User: The target is 3-deoxy-D-manno-octulosonate 8-phosphate phosphatase KdsC, from Saprospirales.

Target sequence: MLKHSSFLDITTFIFDVDGVFTDSQVLVMENGDLLRSMNTRDGQAVKMALHAGYNIVIITKGLSEGVRKRFENLGVAHIYDKVDKKASAFEHFVRLKNISKKEVLYLGDDIPDLEIYPLSGISACPADGSFDNLNQADYICRLKGGMGCVREVIEKVMRIQGKWNF

Starting minibinder: SEKELEEAIDELFAEVEQLFDEYLEDELRDIEKFEEKVKEEVEEFIEKNFSKEERKQYSFNYDPEVDGDAMNFRIRIRKKH

The predicted pose of the binder on its target:
């Protein structure tokens, strides 16, 4: 039996933060300089999805007031930070909204995300995700974490559903 | 501390992203006004997170590169040695 992994069924995107919205790297140049960067393409896609009626959820083991503020500014209402078990947050949200797990696209890049892959309708992994994640995800992004993979999956779903409108 | 600096950078990024959102919503899309607001946020970030003595020991370079409806914001903190 085929896993129910149609992009047509997706109503909800659930994202990790580190390695998904970020490249998981602090760029330390050879001379000791600190270089940090942020790109708005993923955030713009999040806003478009929210406007079109999709659910956007953040599940992260990390805790950062700035990261939470970023997502709140984008209009994300469902942020699970400092989680111990990502699957517990996933189950909580699905039950809270009374939605089918088949409707969920989950994008995660590392081992803690693997517990959610079999629970979601579509599991996705950035191009530079963990070896284990790359071998188990339903969809491998063409783009890397922090480099547009979030927008890639949002735009893909919304185009397939005919909702990528501006 | 290093943790405090990371949190401050994340907050700066959130503020700059919000400013860009306002720029995109503005009918005029005044890039000079946007760049001035980013400058003010970066100056406030520096003032809050680096002492007067530390500011003499570091250079701060930033670039809010706008590309259509997207922006890439970079900040470099370089020790002057």
């Amino acid at each position: 039996m085929l896993k129910h992994s149609s992009f047509l069924d997706i109503t909800t995107f659930i994202f990790d933060v580190d390695g998904v919205f970020t490249d998981s790297q602090v760029l330390v140049m050879e001379n000791g300089d600190l270089l940090r960067s942020m790109n708005t393409r993923d955030g713009q896609a999040v806003k478009m999805a929210l406007h079109a009626g999709y659910n956007i959820v953040i599940i992260t083991k990390g805790l950062s007031e700035g990261v939470r503020k970023r997502f709140e500014n984008l209009g994300v209402a469902h942020i699970y930070d400092k989680v111990d078990k990502k699957a517990s947050a996933f189950e909580h949200f699905v039950r809270l909204k009374n939605i089918s797990k088949k409707e969920v696209l989950y994008l995660g890049d590392d081992i803690p995300d693997l517990e959610i892959y079999p629970l979601s309708g579509i599991s996705a992994c950035p191009a530079d995700g963990s070896f284990d994640n790359l071998n188990q995800a339903d969809y491998i992004c063409r783009l890397k974490g922090g480099m547009g993979c979030v927008r890639e999956v949002i735009e893909k779903v919304m185009r397939i559903q005919g909702k990528w409108n501006f | 501390s290093e943790k405090e600096l990371e949190e401050a950078i994340d907050e700066l990024f959130a503020e700059v992203e919000q400013l860009f959102d306002e720029y995109l919503e503005d009918e005029l899309r005044d890039i000079e006004k946007f760049e001035e607001k980013v400058k003010e946020e970066v100056e406030e970030f520096i003032e809050k997170n680096f002492s007067k003595e530390e500011r003499k020991q570091y250079s701060f370079n930033y670039d809010p590169e706008v590309d259509g409806d997207a922006m890439n914001f970079r900040i470099r903190i370089r020790k002057k040695h």

All structures and outcomes here are computed predictions, untested by experiment. What does Ala14→Arg + Ile75→Leu + Arg76→His do to the binder?

Expert: It scores far below the starting design. Originally, Ala14 on the binder's first helix rests against target Lys69 and Arg70. On its second strand, Ile75 pairs backbones with target Arg36, and Arg76 touches target Asp33. The variant cannot be placed reliably. An arginine facing two positive residues may be repelled, but this round cannot separate the mutations.

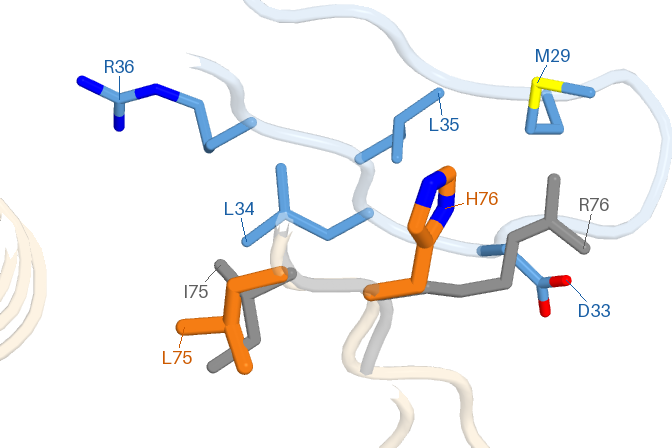
Arg76→His and Ile75→Leu are overlaid on the earlier pose near target Asp33 to Arg36, with old side chains gray, new ones orange and target residues blue. Here and below, any dashes link polar atoms that lie close in one sampled model; the description keeps to bonds found in a majority of the models.

User: What about Arg78→Leu?

Expert: It is predicted to be strongly deleterious. Arg78, on the binder's strand, forms a salt bridge with target Asp33. Leucine cannot pair with that charge, which may be why no dependable binding mode emerges.

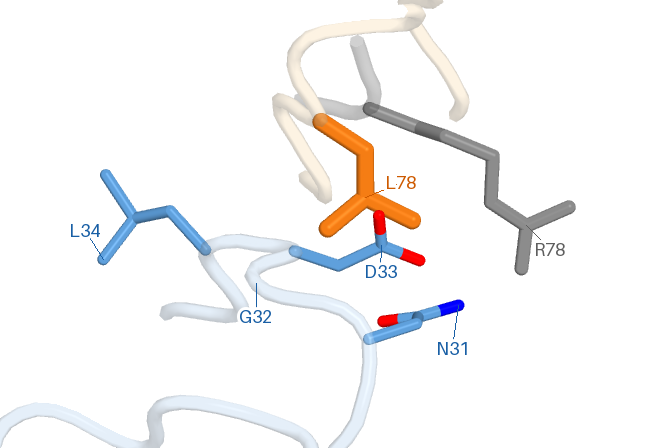
Arg78→Leu is overlaid on the earlier pose beside target Asp33 and Leu34.

User: And Arg76→His alone?

Expert: It comes out far behind, with its placement uncertain. Histidine is shorter and mostly uncharged, so it probably suits target Asp33 less well than arginine does. This mutation could suffice to explain the first round, though that does not clear the other two.

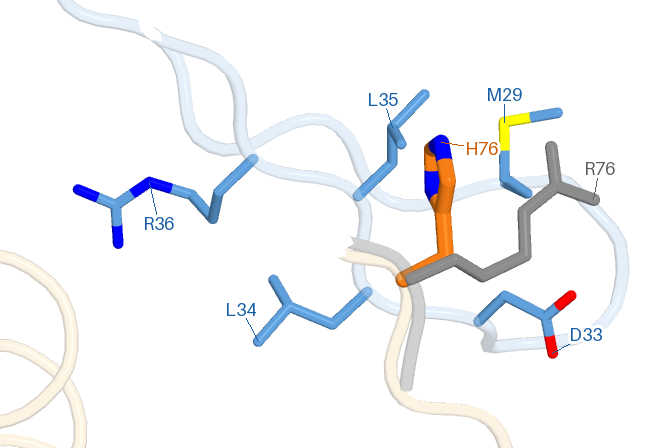
Arg76→His is superimposed on the earlier pose near target Asp33, Leu34 and Leu35.

User: How does Phe13→Glu + Asn72→Tyr + Phe73→Tyr fare?

Expert: The modelled interaction gets much weaker. In the running best, helix residue Phe13 lies across target Arg36, Ser37 and Met38. On the binder's strand, Asn72 only grazes the target, while Phe73 meets target Met38 through both backbone and side chain. The variant has no reliable pose. Adding polar groups to this nonpolar cluster is a plausible cause.

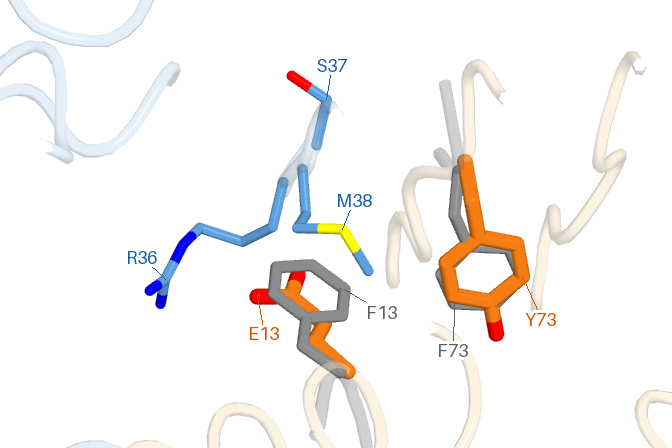
Phe13→Glu and Phe73→Tyr are laid over the earlier pose at target Arg36, Ser37 and Met38.

User: What happens with Phe20→Thr + Asp69→His?

Expert: The pair scores far below the running best. Beforehand, the binder's helix presses Phe20 against target Thr40, and its loop residue Asp69 has a backbone hydrogen bond with target Gln44. The new contacts are too uncertain to read. Threonine may leave a gap where the ring was, though either mutation could be responsible.

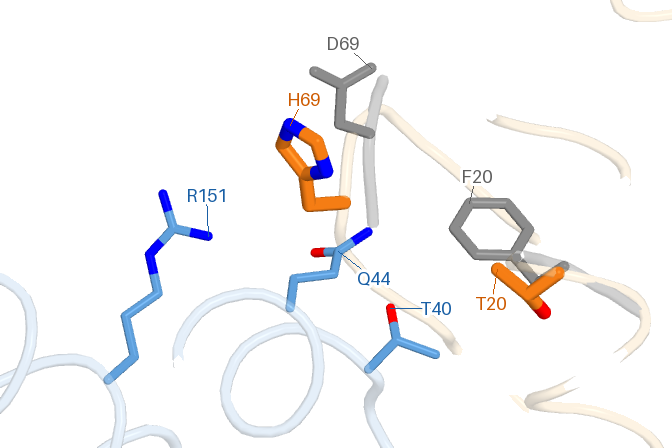
Asp69→His and Phe20→Thr are overlaid on the earlier pose near target Thr40, Gln44 and Arg151.

User: What does Phe13→Gln do?

Expert: It falls far behind in the prediction, and the binder has no convincing placement. Both polar replacements for Phe13 now accompany large losses, suggesting that the target's Arg36 to Met38 stretch favors a broad hydrophobic cover. The starting design remains the running best.

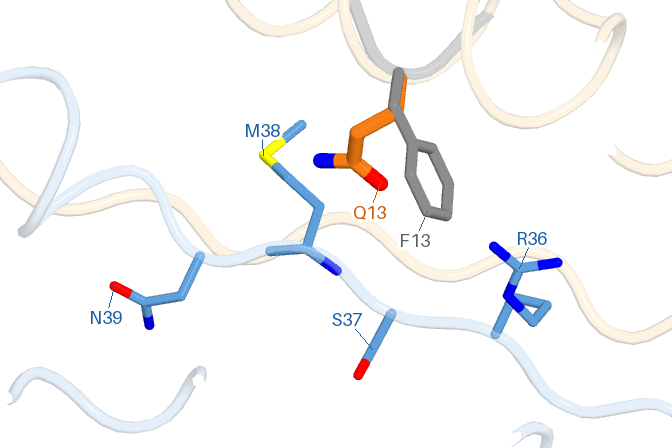
Phe13→Gln is superimposed on the earlier pose against target Arg36 to Asn39.

User: And Glu6→Met?

Expert: This is predicted to be beneficial and becomes the running best. Glu6, on the binder's helix, only brushes target Val26 and Arg36, whereas methionine settles against both and reaches target Leu34. A flexible, nonpolar chain probably suits these hydrocarbon surfaces better than a carboxylate.

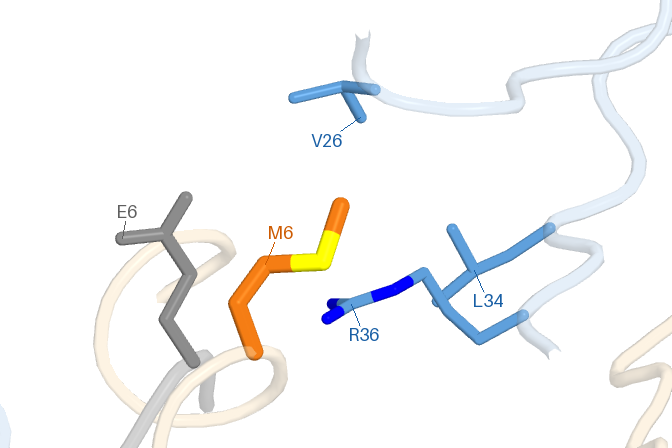
Glu6→Met is shown with target Val26, Leu34 and Arg36.

User: What comes of Asp10→Asn + Gln18→Glu?

Expert: It scores far below the Met6 design. On that binder's helix, Asp10 forms a salt bridge with target Arg36, hydrogen-bonds to target Ser64 and touches target Gly66 and Val67. Binder Gln18 hardly reaches target Asn73. The variant removes one negative charge and adds another, and without a trustworthy pose the contacts cannot say which matters.

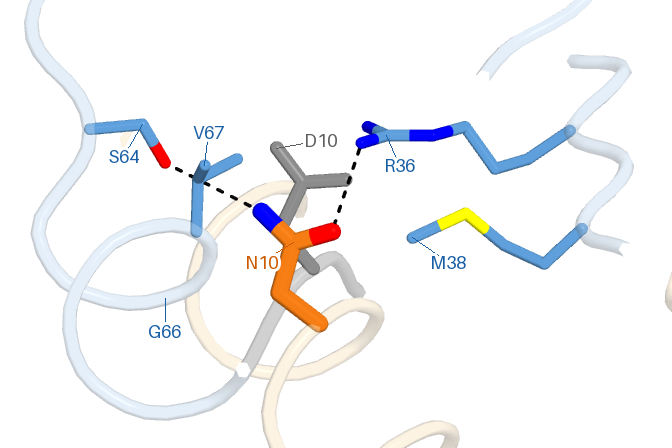
Asp10→Asn is shown among target Arg36, Ser64, Gly66 and Val67.

User: How about Glu11→Ile + Phe73→Ile?

Expert: The pair is predicted to be neutral and is not kept. Binder position 11 trades a salt bridge with target Lys69 for packing against target Glu65. Binder Ile73 keeps the backbone hydrogen bond with target Met38 and nestles against it, while binder Ile75 gains packing against target Arg36. Gains and losses may cancel.

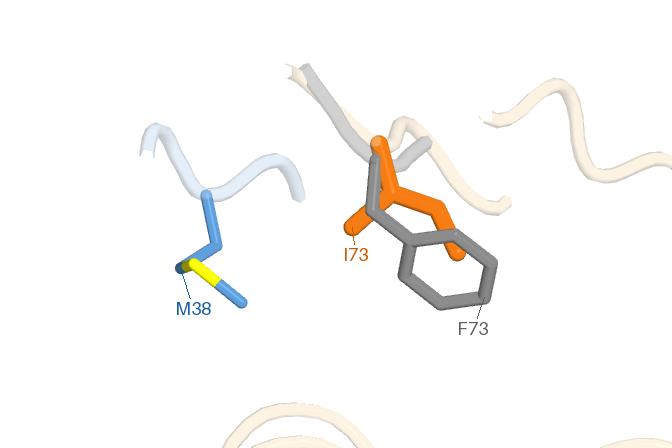
Phe73→Ile is shown beside target Met38.

User: What is the effect of Arg74→Glu?

Expert: The modelled interaction gets far weaker. Arg74, on the binder's strand, leans on target Ser37, and with glutamate the binder cannot be docked with confidence. The charge reversal or shorter reach may matter, but that contact does not explain so large a loss.

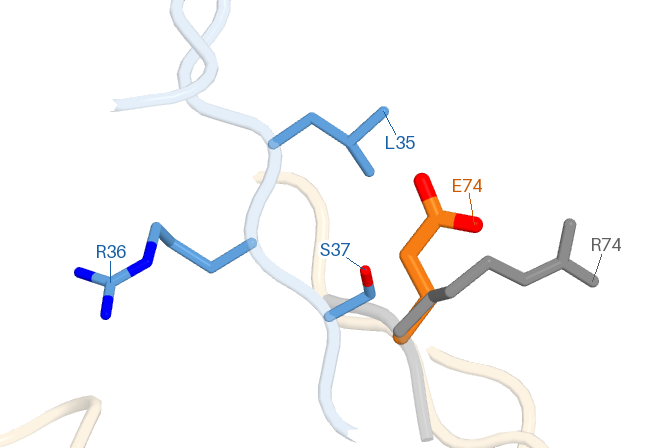
Arg74→Glu is laid over the earlier pose near target Leu35, Arg36 and Ser37.

User: And Glu15→Arg + Phe20→Asn + Ile77→Leu?

Expert: This comes out far behind. In the running best, Glu15 forms a salt bridge with target Lys69, Phe20 covers target Thr40, and Ile77 meets target Leu34 through backbone pairing and packing. The variant's pose is uncertain. Repulsion from the lysine, loss of the ring and leucine's lower strand preference are all possible causes.

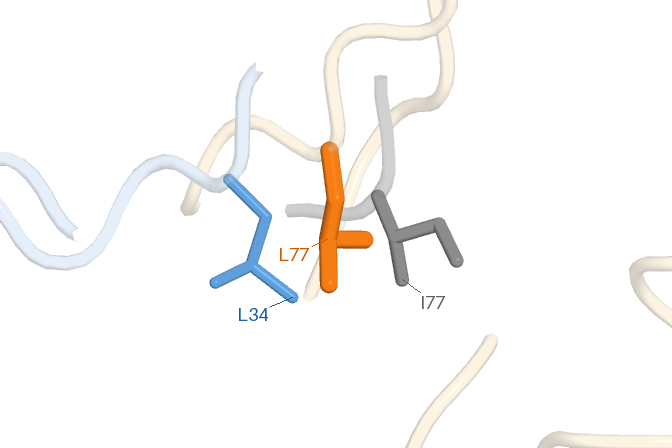
Ile77→Leu is shown next to target Leu34.

User: What does Ile9→Phe + Glu15→Asp give?

Expert: It scores above the running best, so both helix mutations join Met6. Binder Ile9 touches target Arg36, while the larger phenylalanine also reaches target Leu34. Binder Asp15 preserves the salt bridge with target Lys69. Elsewhere, binder Glu25 gains a salt bridge with target Lys47 and binder Ile75 packs against target Arg36, while binder Leu5 and Ala70 lose their packing with target Leu34 and Arg41, respectively. Wider hydrophobic coverage may help, but neither mutation is tested alone.

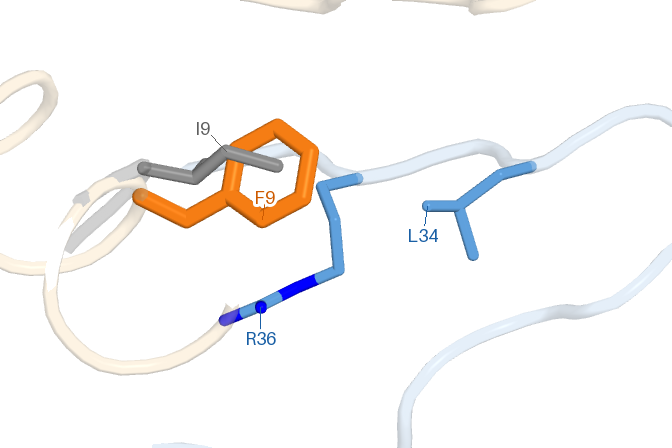
Ile9→Phe is shown with target Leu34 and Arg36.

User: What about Asp10→Asn + Glu11→Ile + Asp21→Asn?

Expert: The modelled interaction gets stronger, and all three are carried forward. Binder Asn10 keeps its contacts with target Ser64 and Gly66 but loses those with target Arg36 and Val67. Binder Ile11 gives up the salt bridge with target Lys69 and only skims the surface. Binder Asn21 exchanges a salt bridge with target Lys47 for a hydrogen bond to target Gln44.

The contacts do not readily explain the gain, though removing charges might ease repulsion within this acidic helix. Asp10→Asn also appears in an earlier large loss, so either Gln18→Glu drives that result or the surrounding sequence matters.

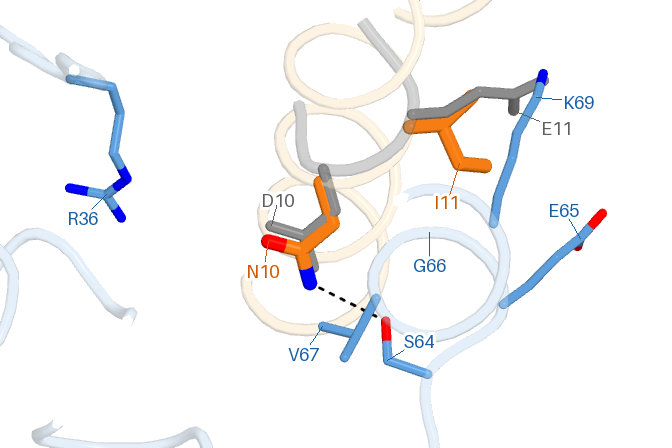
Asp10→Asn and Glu11→Ile are shown near target Arg36, Ser64, Glu65 and Lys69.

User: How does Glu17→Leu do?

Expert: It is predicted to be highly deleterious. Glu17, on the binder's helix, lies against target Met38 and Arg70 and forms a salt bridge with the arginine. Leucine keeps the packing and adds target Leu74, but loses the bridge. Binder Asn10 and Ala14 gain contacts, while binder Asn21, Glu25 and Phe73 lose some. The charge pair appears to be worth more than the extra packing.

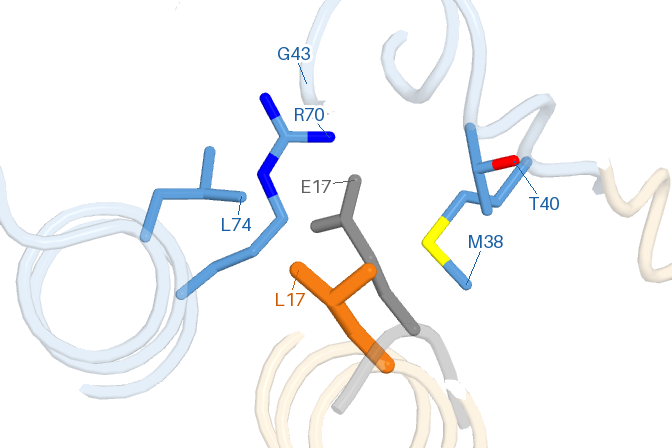
Glu17→Leu is shown among target Met38, Arg70 and Leu74.

User: And Ala70→Glu + Arg76→Gln?

Expert: It scores far below the running best. On the binder's strand, Ala70 touches target Arg41, and glutamate keeps that contact while adding salt bridges with target Arg41 and Arg151. Binder position 76 only grazes target Asp33 to Leu35, before and after. These contacts do not explain the loss, although every variant replacing Arg76 falls far behind.

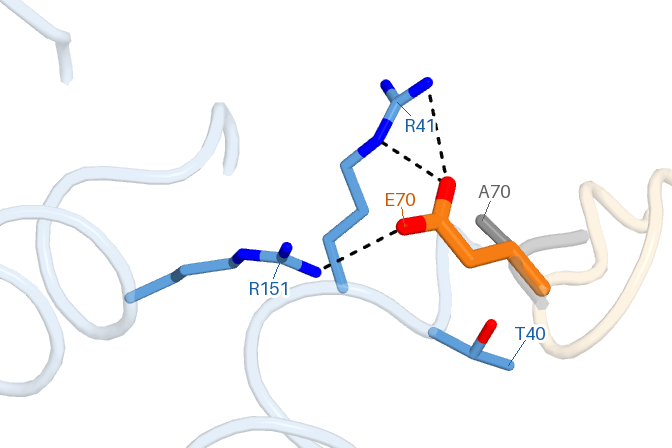
Ala70→Glu is shown with target Thr40, Arg41 and Arg151.

User: Which design is best overall?

Expert: The one carrying Glu6→Met + Ile9→Phe + Asp10→Asn + Glu11→Ile + Glu15→Asp + Asp21→Asn comes out far ahead of the start, with a confidently predicted interface.

Final sequence: SEKELMEAFNILFADVEQLFNEYLEDELRDIEKFEEKVKEEVEEFIEKNFSKEERKQYSFNYDPEVDGDAMNFRIRIRKKH

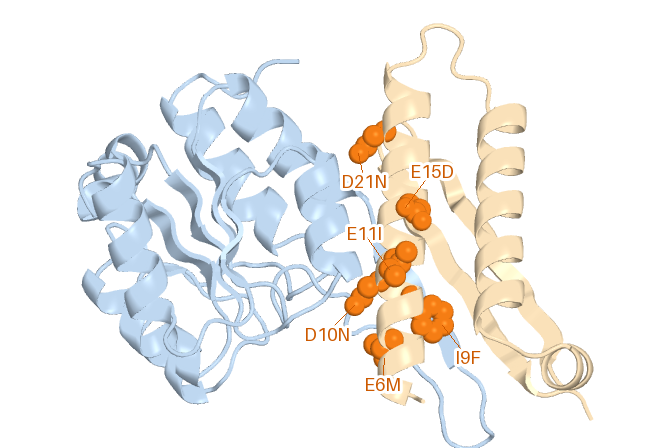
The final complex shows the target in pale blue and the binder in pale orange, with side chains that differ from the start as orange spheres.

User: What does this target want from a binder?

Expert: The predictions favor a strand whose residues 71, 73, 75 and 77 pair backbones with target Thr40, Met38, Arg36 and Leu34. Beside it, they favor a helix covering that stretch with hydrophobic side chains: Met6, Phe9, Phe13 and Phe20. Single mutations support Met6 and Phe13 most directly.

They also favor an acid at binder position 17 for target Arg70, probably another at 15 for target Lys69, and arginines at binder positions 74, 76 and 78, the last pairing with target Asp33. Binder positions 10, 11 and 21 can be uncharged together, with the two asparagines hydrogen-bonding to target Ser64 and Gln44.

The predictions argue against making binder position 13 polar, trading the charge at 17 or 78 for a hydrophobic side chain, reversing the charge at 74, or replacing Arg76, even when new salt bridges form elsewhere.